Designing a minibinder against a DUF4393 protein

The target is the DUF4393 domain-containing protein from Methylocucumis oryzae.

Target sequence: MLDPVFSVAAAGLSAGLAKQAEEVLESAITRSELKRAETVVKHLAEVMERRIQNGERLRPDFAISDSETTPIGLEQLEAIVQKARASYEERKLPYMGNLYANVALDQSVSRTEANHLVLLSESLTFSQYGLLRLFAQHGSIPLREHRLDELPGVTTEQWSLYELCADLWNRRLIKRLMRGSSDNYETELGQNGIIPADVQLTTFGERVHDTLGLHTMPELDYMYMAPII

Starting binder: MNEELEEVLEELLDFIEENKDDLQAIDDDEVFHYLLQFALFYRIFNVQLSAAEERGDEEYIEEVEEQYKSFLKFVLRRLKRAVRRRRRRR

A model of the two together, with the target as the first chain:
């Protein structure tokens, strides 16, 4: 029944030392405001552990540094935990875990890129994760082909989702591909607004989508938006 | 796990137990974050070491043990620093 967040199989540790470690960690971290942080750590650990067990390796500079600079993995953990404590959508945690693991396991991700991805991903809502997933499948899912202002009536829900799409556009995560051209697209949100059938991810939007592992998102979490937007 | 790694881990655990009251009394989030880092990477390094041992990859085992040891020393240094700052304020 107790959450095993702080206990793991002791790989080569003496049984006594492993037991001491679990008791110390449990005692030190059981304070009242730690429950949300504990949930964050659990999700991050589960994703990372699964990938390591499948053969991936932690990059050598993730948790340690030869300099006075905080290691990238410790910096990223602090950033994620601070945001989770301030504004928390539990459904985002698996995808934040994917992001953390991708940074942990891919030496090509710079500190600058990692910091940018974390800040951006924390600023997006879970619905926006779903919209990125939806638009990643451009051409495969029937979406609205007309401007929003051409509809006979626009519900509050449609306006809300439109505003989330507009935010993705302003962040340069989505773009509109002009019909009849593979290279022609609008760079500004003009009077025509967003026509979902014409939307695809930018290169940066694809990077965000892939780093968060949004391809793993169940259809139930995003497909419901397709007839609404 | 090599003997040096277990010695560092034990030293860190002993320090936390011996200074529990000071660590709990520190009002900013610094200690909280170091303890979360310890909790996460304790799990990760043990899983990584297990995976390396299952494969019999001696070079990888040694690499993981050195990283793990270095991490534990980092956390210990930071917790010691936090306790020293608290004691100076008293």
């Amino acid at each position: 029944m107790l959450d095993p967040v702080f206990s793991v199989a002791a790989a080569g540790l003496s049984a006594g030392l492993a037991k001491q470690a679990e008791e110390v960690l449990e005692s030190a971290i059981t304070r009242s405001e730690l429950k949300r942080a504990e949930t964050v750590v659990k999700h991050l650990a589960e994703v990372m552990e699964r990938r390591i067990q499948n053969g991936e390796r932690l990059r050598p500079d993730f948790a340690i540094s030869d300099s006075e600079t905080t290691p990238i993995g410790l910096e990223q953990l602090e950033a994620i935990v601070q945001k989770a404590r301030a504004s928390y959508e539990e459904r985002k945690l698996p995808y934040m875990g994917n992001l953390y693991a991708n940074v942990a396991l891919d030496q090509s991700v710079s500190r600058t890129e990692a910091n940018h991805l974390v800040l951006l991903s924390e600023s997006l809502t879970f619905s926006q994760y779903g919209l990125l997933r939806l638009f990643a499948q451009h051409g495969s899912i029937p979406l609205r082909e007309h401007r929003l202002d051409e509809l006979p009536g626009v519900t509050t829900e449609q306006w809300s989702l439109y505003e989330l799409c507009a935010d993705l556009w302003n962040r340069r995560l989505i773009k509109r591909l002009m019909r009849g051209s593979s290279d022609n697209y609008e760079t500004e949100l003009g009077q025509n607004g967003i026509i979902p059938a014409d939307v695809q991810l930018t290169t940066f939007g694809e990077r965000v989508h892939d780093t968060l592992g949004l391809h793993t998102m169940p259809e139930l979490d995003y497909m419901y938006m397709a007839p609404i937007i | 796990m090599n003997e040096e790694l277990e010695e560092v881990l034990e030293e860190l655990l002993d320090f936390i137990e011996e200074n529990k009251d000071d660590l709990q009394a520190i009002d900013d989030d610094e200690v909280f974050h170091y303890l979360l880092q310890f909790a996460l990477f304790y799990r990760i390094f043990n899983v990584q070491l297990s995976a390396a041992e299952e494969r019999g990859d001696e070079e990888y085992i040694e690499e993981v043990e050195e990283q793990y040891k270095s991490f534990l020393k980092f956390v210990l240094r930071r917790l010691k620093r936090a306790v020293r700052r608290r004691r100076r304020r008293r």

Every structure here is predicted, and every verdict on binding is computed from those models, not measured.

1. What happens with Tyr60Phe, in the binder's third helix? The candidate is predicted to bind better and becomes the best design so far. Both rings lie against the target's Arg57, so the contacts do not explain the gain. Perhaps the tyrosine hydroxyl costs something to shield from water and earns nothing back.

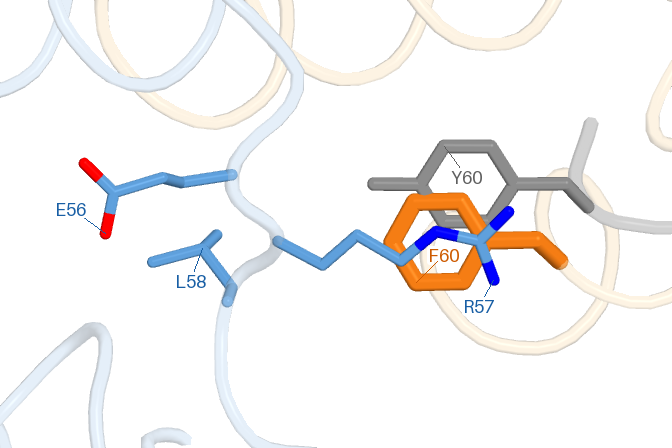
Tyr60Phe beside the target's Glu56, Arg57 and Leu58, with the old side chain gray, the new one orange and target residues blue. These views use one predicted model apiece and draw its polar contacts as dashes; the text counts only contacts that most of the models share.

2. How does Phe32His fare in the second helix? It is predicted to be neutral and is not kept. Phenylalanine touches the target's Leu34, Ala37, Val81 and Arg85. Histidine retains Leu34 and hydrogen-bonds to Glu38 and Arg85, so polar contacts seem to make up for lost nonpolar ones.

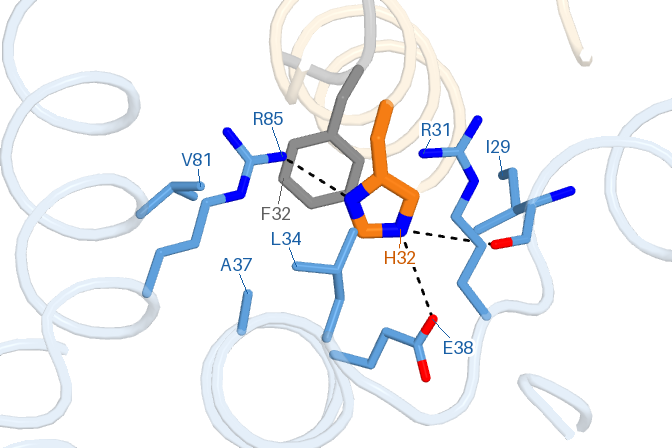
Phe32His with the target's Leu34, Ala37, Glu38, Val81 and Arg85.

3. Does Asp14Glu, lengthening an acid in the first helix, make a difference? No change in binding is expected, and Asp14 stays. Aspartate hydrogen-bonds to the target's Gln20, whereas glutamate only grazes it, which suggests the bond is worth little.

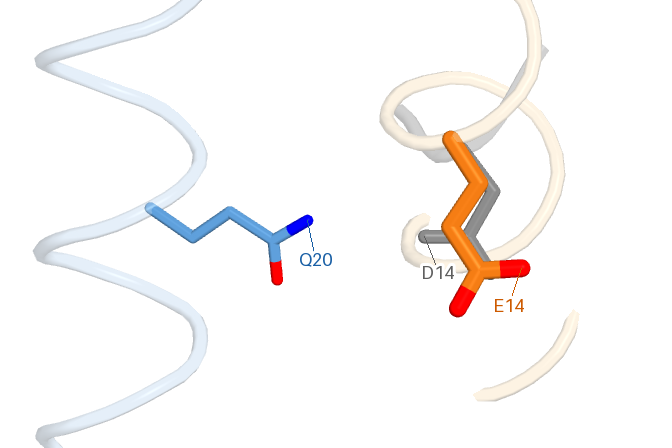
Asp14Glu next to the target's Gln20.

4. What about removing a charge one turn along, with Glu17Gln? The two designs are level in silico, so the swap is dropped. The amide, like the acid, hydrogen-bonds to the target's Gln20 and rests against Val24. Neither contact requires a charge.

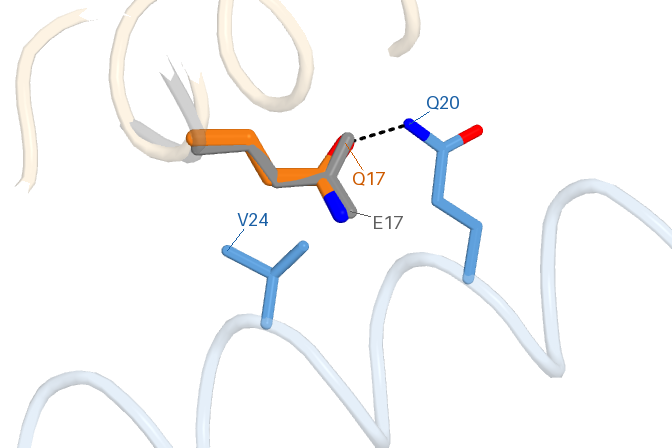
Glu17Gln with the target's Gln20 and Val24.

5. What does His33Val do in the second helix? It is predicted to be neutral and is set aside. Histidine meets the target's Glu78 and Val81, while the smaller valine reaches only Glu78. The ring's extra reach apparently adds little.

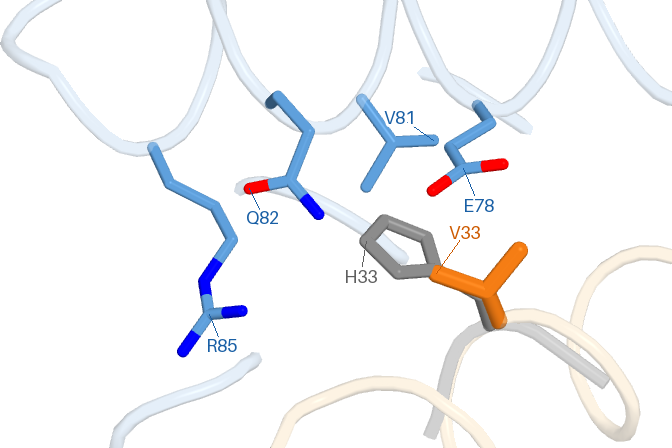
His33Val near the target's Glu78, Val81, Gln82 and Arg85.

6. Suppose Arg43Ser in the second helix comes together with Phe60Arg in the third? The pair is predicted to bind worse and is discarded. Arg43 forms a salt bridge with the target's Glu49, hydrogen-bonds to the backbone of Val5 and touches Val5, Val8 and Ala45; serine merely brushes Ala11. The binder's new Arg60 still contacts the target's Arg57, but brings positive charges together. Lost contacts, repulsion or both could be responsible.

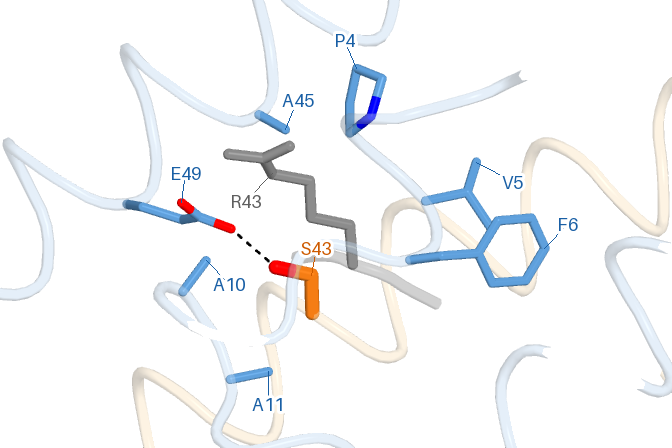
Arg43Ser with the target's Val5, Ala11, Ala45 and Glu49.

7. How does the second helix respond to the bulky Asn46Trp? Predicted binding holds steady, and Asn46 remains. Asparagine touches the target's Ala10, and tryptophan touches Ala11 instead. The large ring seems to find no pocket that would reward its size.

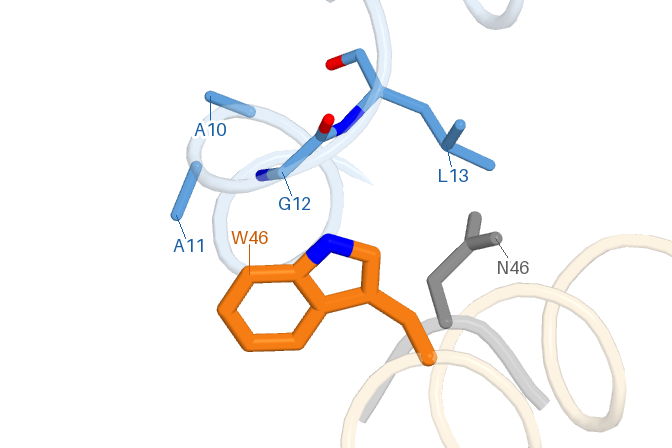
Asn46Trp beside the target's Ala10, Ala11, Gly12 and Leu13.

8. What if Leu13Val trims a side chain in the binder's first helix? This is expected neither to help nor to hurt, and is not adopted. Valine reaches the target's Gln20, Ala21 and Val24 just as leucine does, so either nonpolar group appears adequate.

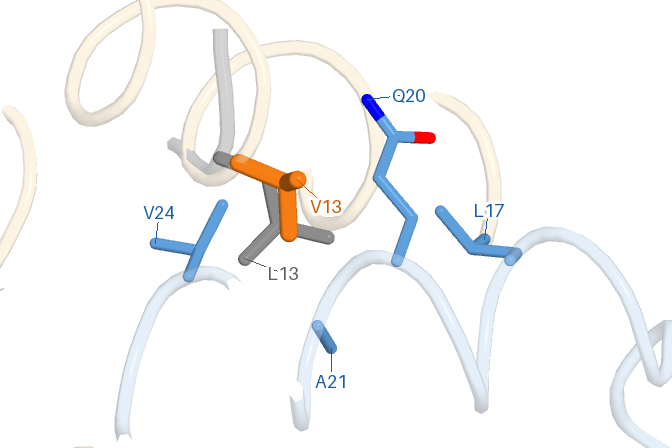
Leu13Val facing the target's Leu17, Gln20, Ala21 and Val24.

9. And a change of branching in the second helix, Ile44Leu? The candidate ties in silico with the best design so far, which stands. Leucine keeps isoleucine's contacts with the target's Met48 and Leu58 and adds Ile52. Elsewhere, the binder's Ala39 and Tyr42 lose touch with the target's Phe6 and Leu13, respectively, possibly cancelling any gain.

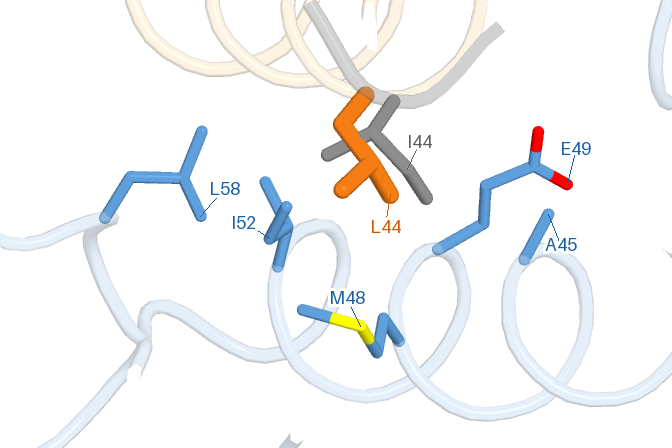
Ile44Leu among the target's Met48, Ile52 and Leu58.

10. What follows from Phe60Ala, back in the third helix? It is predicted to be deleterious, so Phe60 stays. Alanine makes no lasting contact with the target, and the salt bridge from the binder's loop residue Asp57 to the target's Arg57 disappears too. The ring probably both supplies a flat surface for that arginine and holds it near the acid.

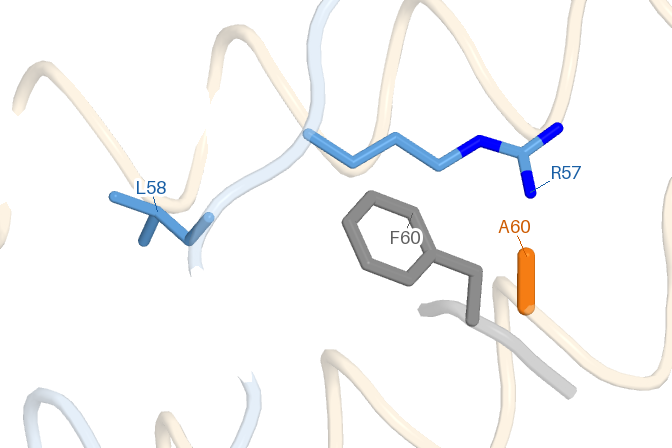
Phe60Ala by the target's Arg57 and Leu58.

11. How do Leu36Tyr and Arg43Leu, both in the second helix, do together? Their combined effect is predicted to be neutral, and neither is kept. Tyrosine retains the target's Val41 but loses Val81. Leucine at 43 keeps only Ala45, giving up the salt bridge to Glu49. That bridge may be dispensable, although the other swap or a new bridge from the binder's Asp27 to the target's Arg31 could mask its loss.

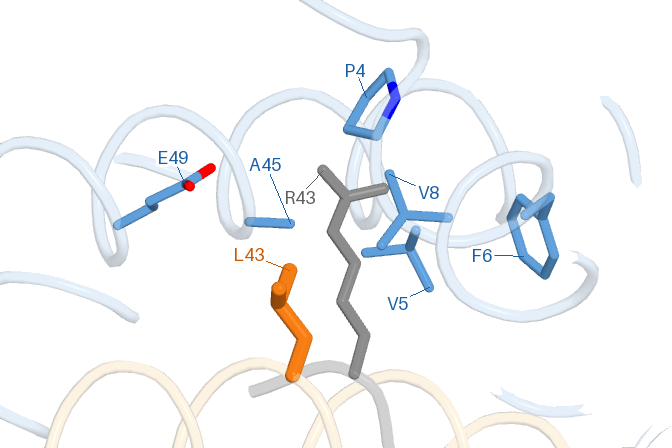
Arg43Leu with the target's Val5, Val8, Ala45 and Glu49.

12. What about Arg43Gln on its own? It outperforms the best design so far in silico and takes its place. Glutamine replaces the salt bridge to the target's Glu49 with a hydrogen bond and lets go of Val5, Val8 and Ala45. Elsewhere, the binder's Leu36 gains the target's Ala37, and its Phe45 gains Phe62, while some other contacts lapse. A shorter, uncharged side chain may let the helix settle more comfortably.

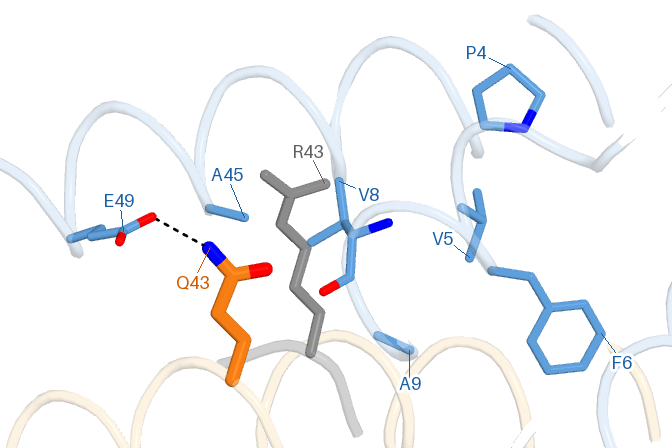
Arg43Gln with the target's Val5, Val8, Ala45 and Glu49.

13. Where does pairing Phe32Ile with Gln43Met in that helix lead? No difference in binding is predicted, so both are left behind. At 32, isoleucine keeps the target's Leu34 and trades Leu25, Ile29 and Ala37 for Ala28. Methionine leans on Ala45 in place of bonding to Glu49. Unless the swaps offset each other, glutamine's hydrogen bond is replaceable, and being uncharged and fairly long may matter more.

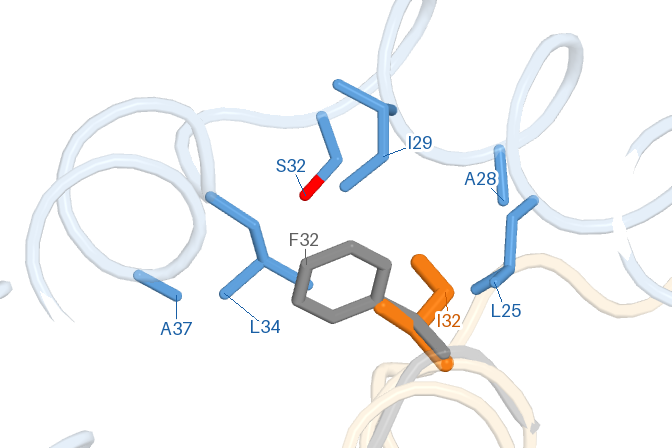
Phe32Ile near the target's Leu25, Ala28, Ile29, Leu34 and Ala37.

14. What does reversing a charge with Glu17Arg do in the first helix? It is expected to hurt and is not carried forward. By now glutamate only skims the target's Gln20, and arginine skims Gln20 and Val24. The binder shifts, however, and its Asp29, Leu36 and Phe45 lose the target's Arg85, Ala37 and Phe62, respectively. Since glutamine is tolerated here earlier, arginine's length or positive charge is a likelier cause than the missing acid.

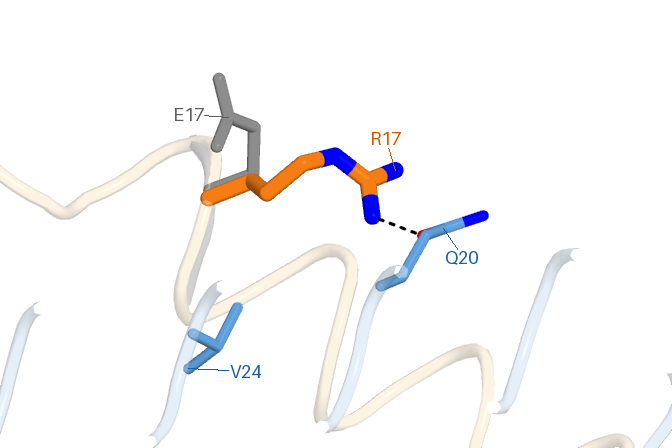
Glu17Arg near the target's Gln20 and Val24, with the old binder overlaid on the new pose.

15. How much does Gln67Ala matter in the third helix? The candidate is predicted to bind far worse, and Gln67 is retained. Glutamine hydrogen-bonds to the backbone of a target loop at Arg59, Pro60, Phe62 and Ala63. Alanine still touches Pro60 and Ile64, as glutamine does, but its methyl group cannot form those bonds. The amide therefore looks like an anchor for the loop's exposed backbone.

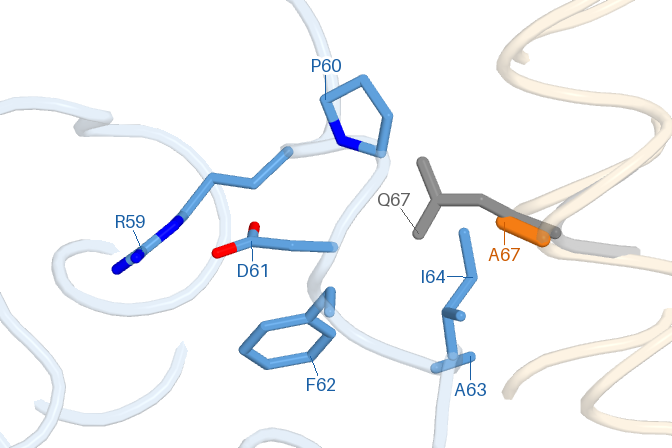
Gln67Ala against the target's loop from Arg59 to Ile64.

16. What comes of Asp27Lys, in the loop before the second helix, together with Gln37Phe within that helix? The pair is predicted to be beneficial and becomes the best design so far. Neither residue at 27 holds a steady target contact. Gln37 touches only the target's Leu77, whereas phenylalanine also reaches Ala63, Pro71, Gly73 and Leu74. The binder repositions, and its Phe41 leaves Leu74 and gains Met48 and Leu58. Filling this nonpolar patch is a plausible explanation, but neither swap is tried alone, so the credit belongs to the pair.

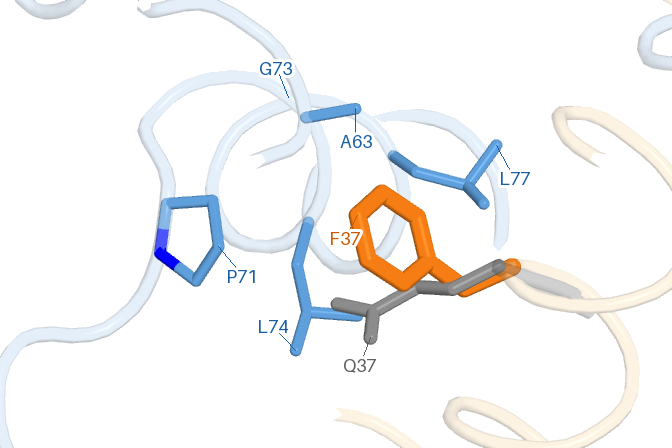
Gln37Phe among the target's Ala63, Pro71, Gly73, Leu74 and Leu77, with the old binder overlaid on the new pose.

17. What happens when Phe41Tyr adds a hydroxyl one turn away? The candidate underperforms in silico and is dropped. Phenylalanine nestles among the target's Met48, Leu58, Phe62, Ala63 and Tyr100; tyrosine keeps only Leu58 and Ala63. This largely hydrophobic pocket seems to offer the hydroxyl neither room nor a partner.

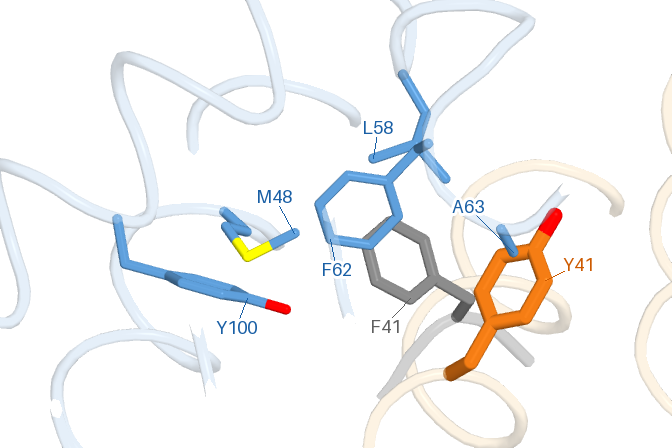
Phe41Tyr with the target's Met48, Leu58, Phe62, Ala63 and Tyr100.

The best design overall is candidate 16, which carries Asp27Lys, Gln37Phe, Arg43Gln and Tyr60Phe. It is predicted to bind far better than the starting binder, and its interface is modelled with confidence.

Final binder: MNEELEEVLEELLDFIEENKDDLQAIKDDEVFHYLLFFALFYQIFNVQLSAAEERGDEEFIEEVEEQYKSFLKFVLRRLKRAVRRRRRRR

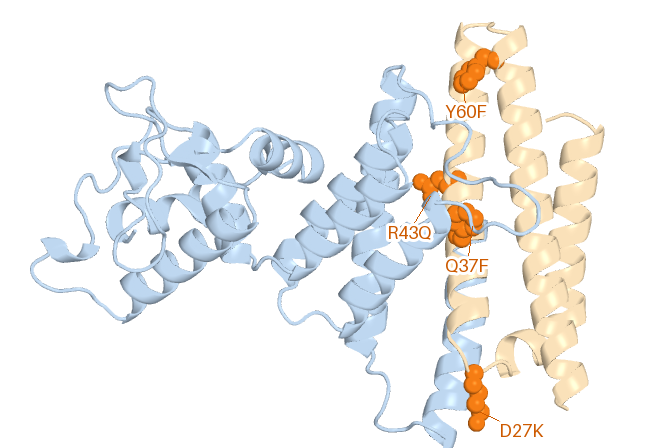
The final complex, with the target pale blue, the binder pale orange and side chains that differ from the start as orange spheres.

So what does this target want? The predictions favor a nonpolar face on the binder's second helix. Phe37 sits by the target's Pro71, Leu74 and Leu77, and Phe41 among Met48, Leu58 and Phe62, flanked by the binder's Leu36, Leu40, Phe45 and an isoleucine or leucine at 44. At 43, opposite the target's Glu49, they prefer glutamine to arginine despite the tempting salt bridge, and methionine may also serve.

On the third helix, they favor phenylalanine at 60 against the target's Arg57 and glutamine at 67 beside the target's loop. Removing that amide brings the largest predicted loss, although the final model shows it only resting against Pro60 and Ile64.

Binder positions 13, 14, 32, 33 and 46 tolerate the swaps tried. The models argue against alanine at 60 or 67, a hydroxyl on the ring at 41 or 60, arginine at 17 and, less certainly, a positive charge facing the target's Arg57.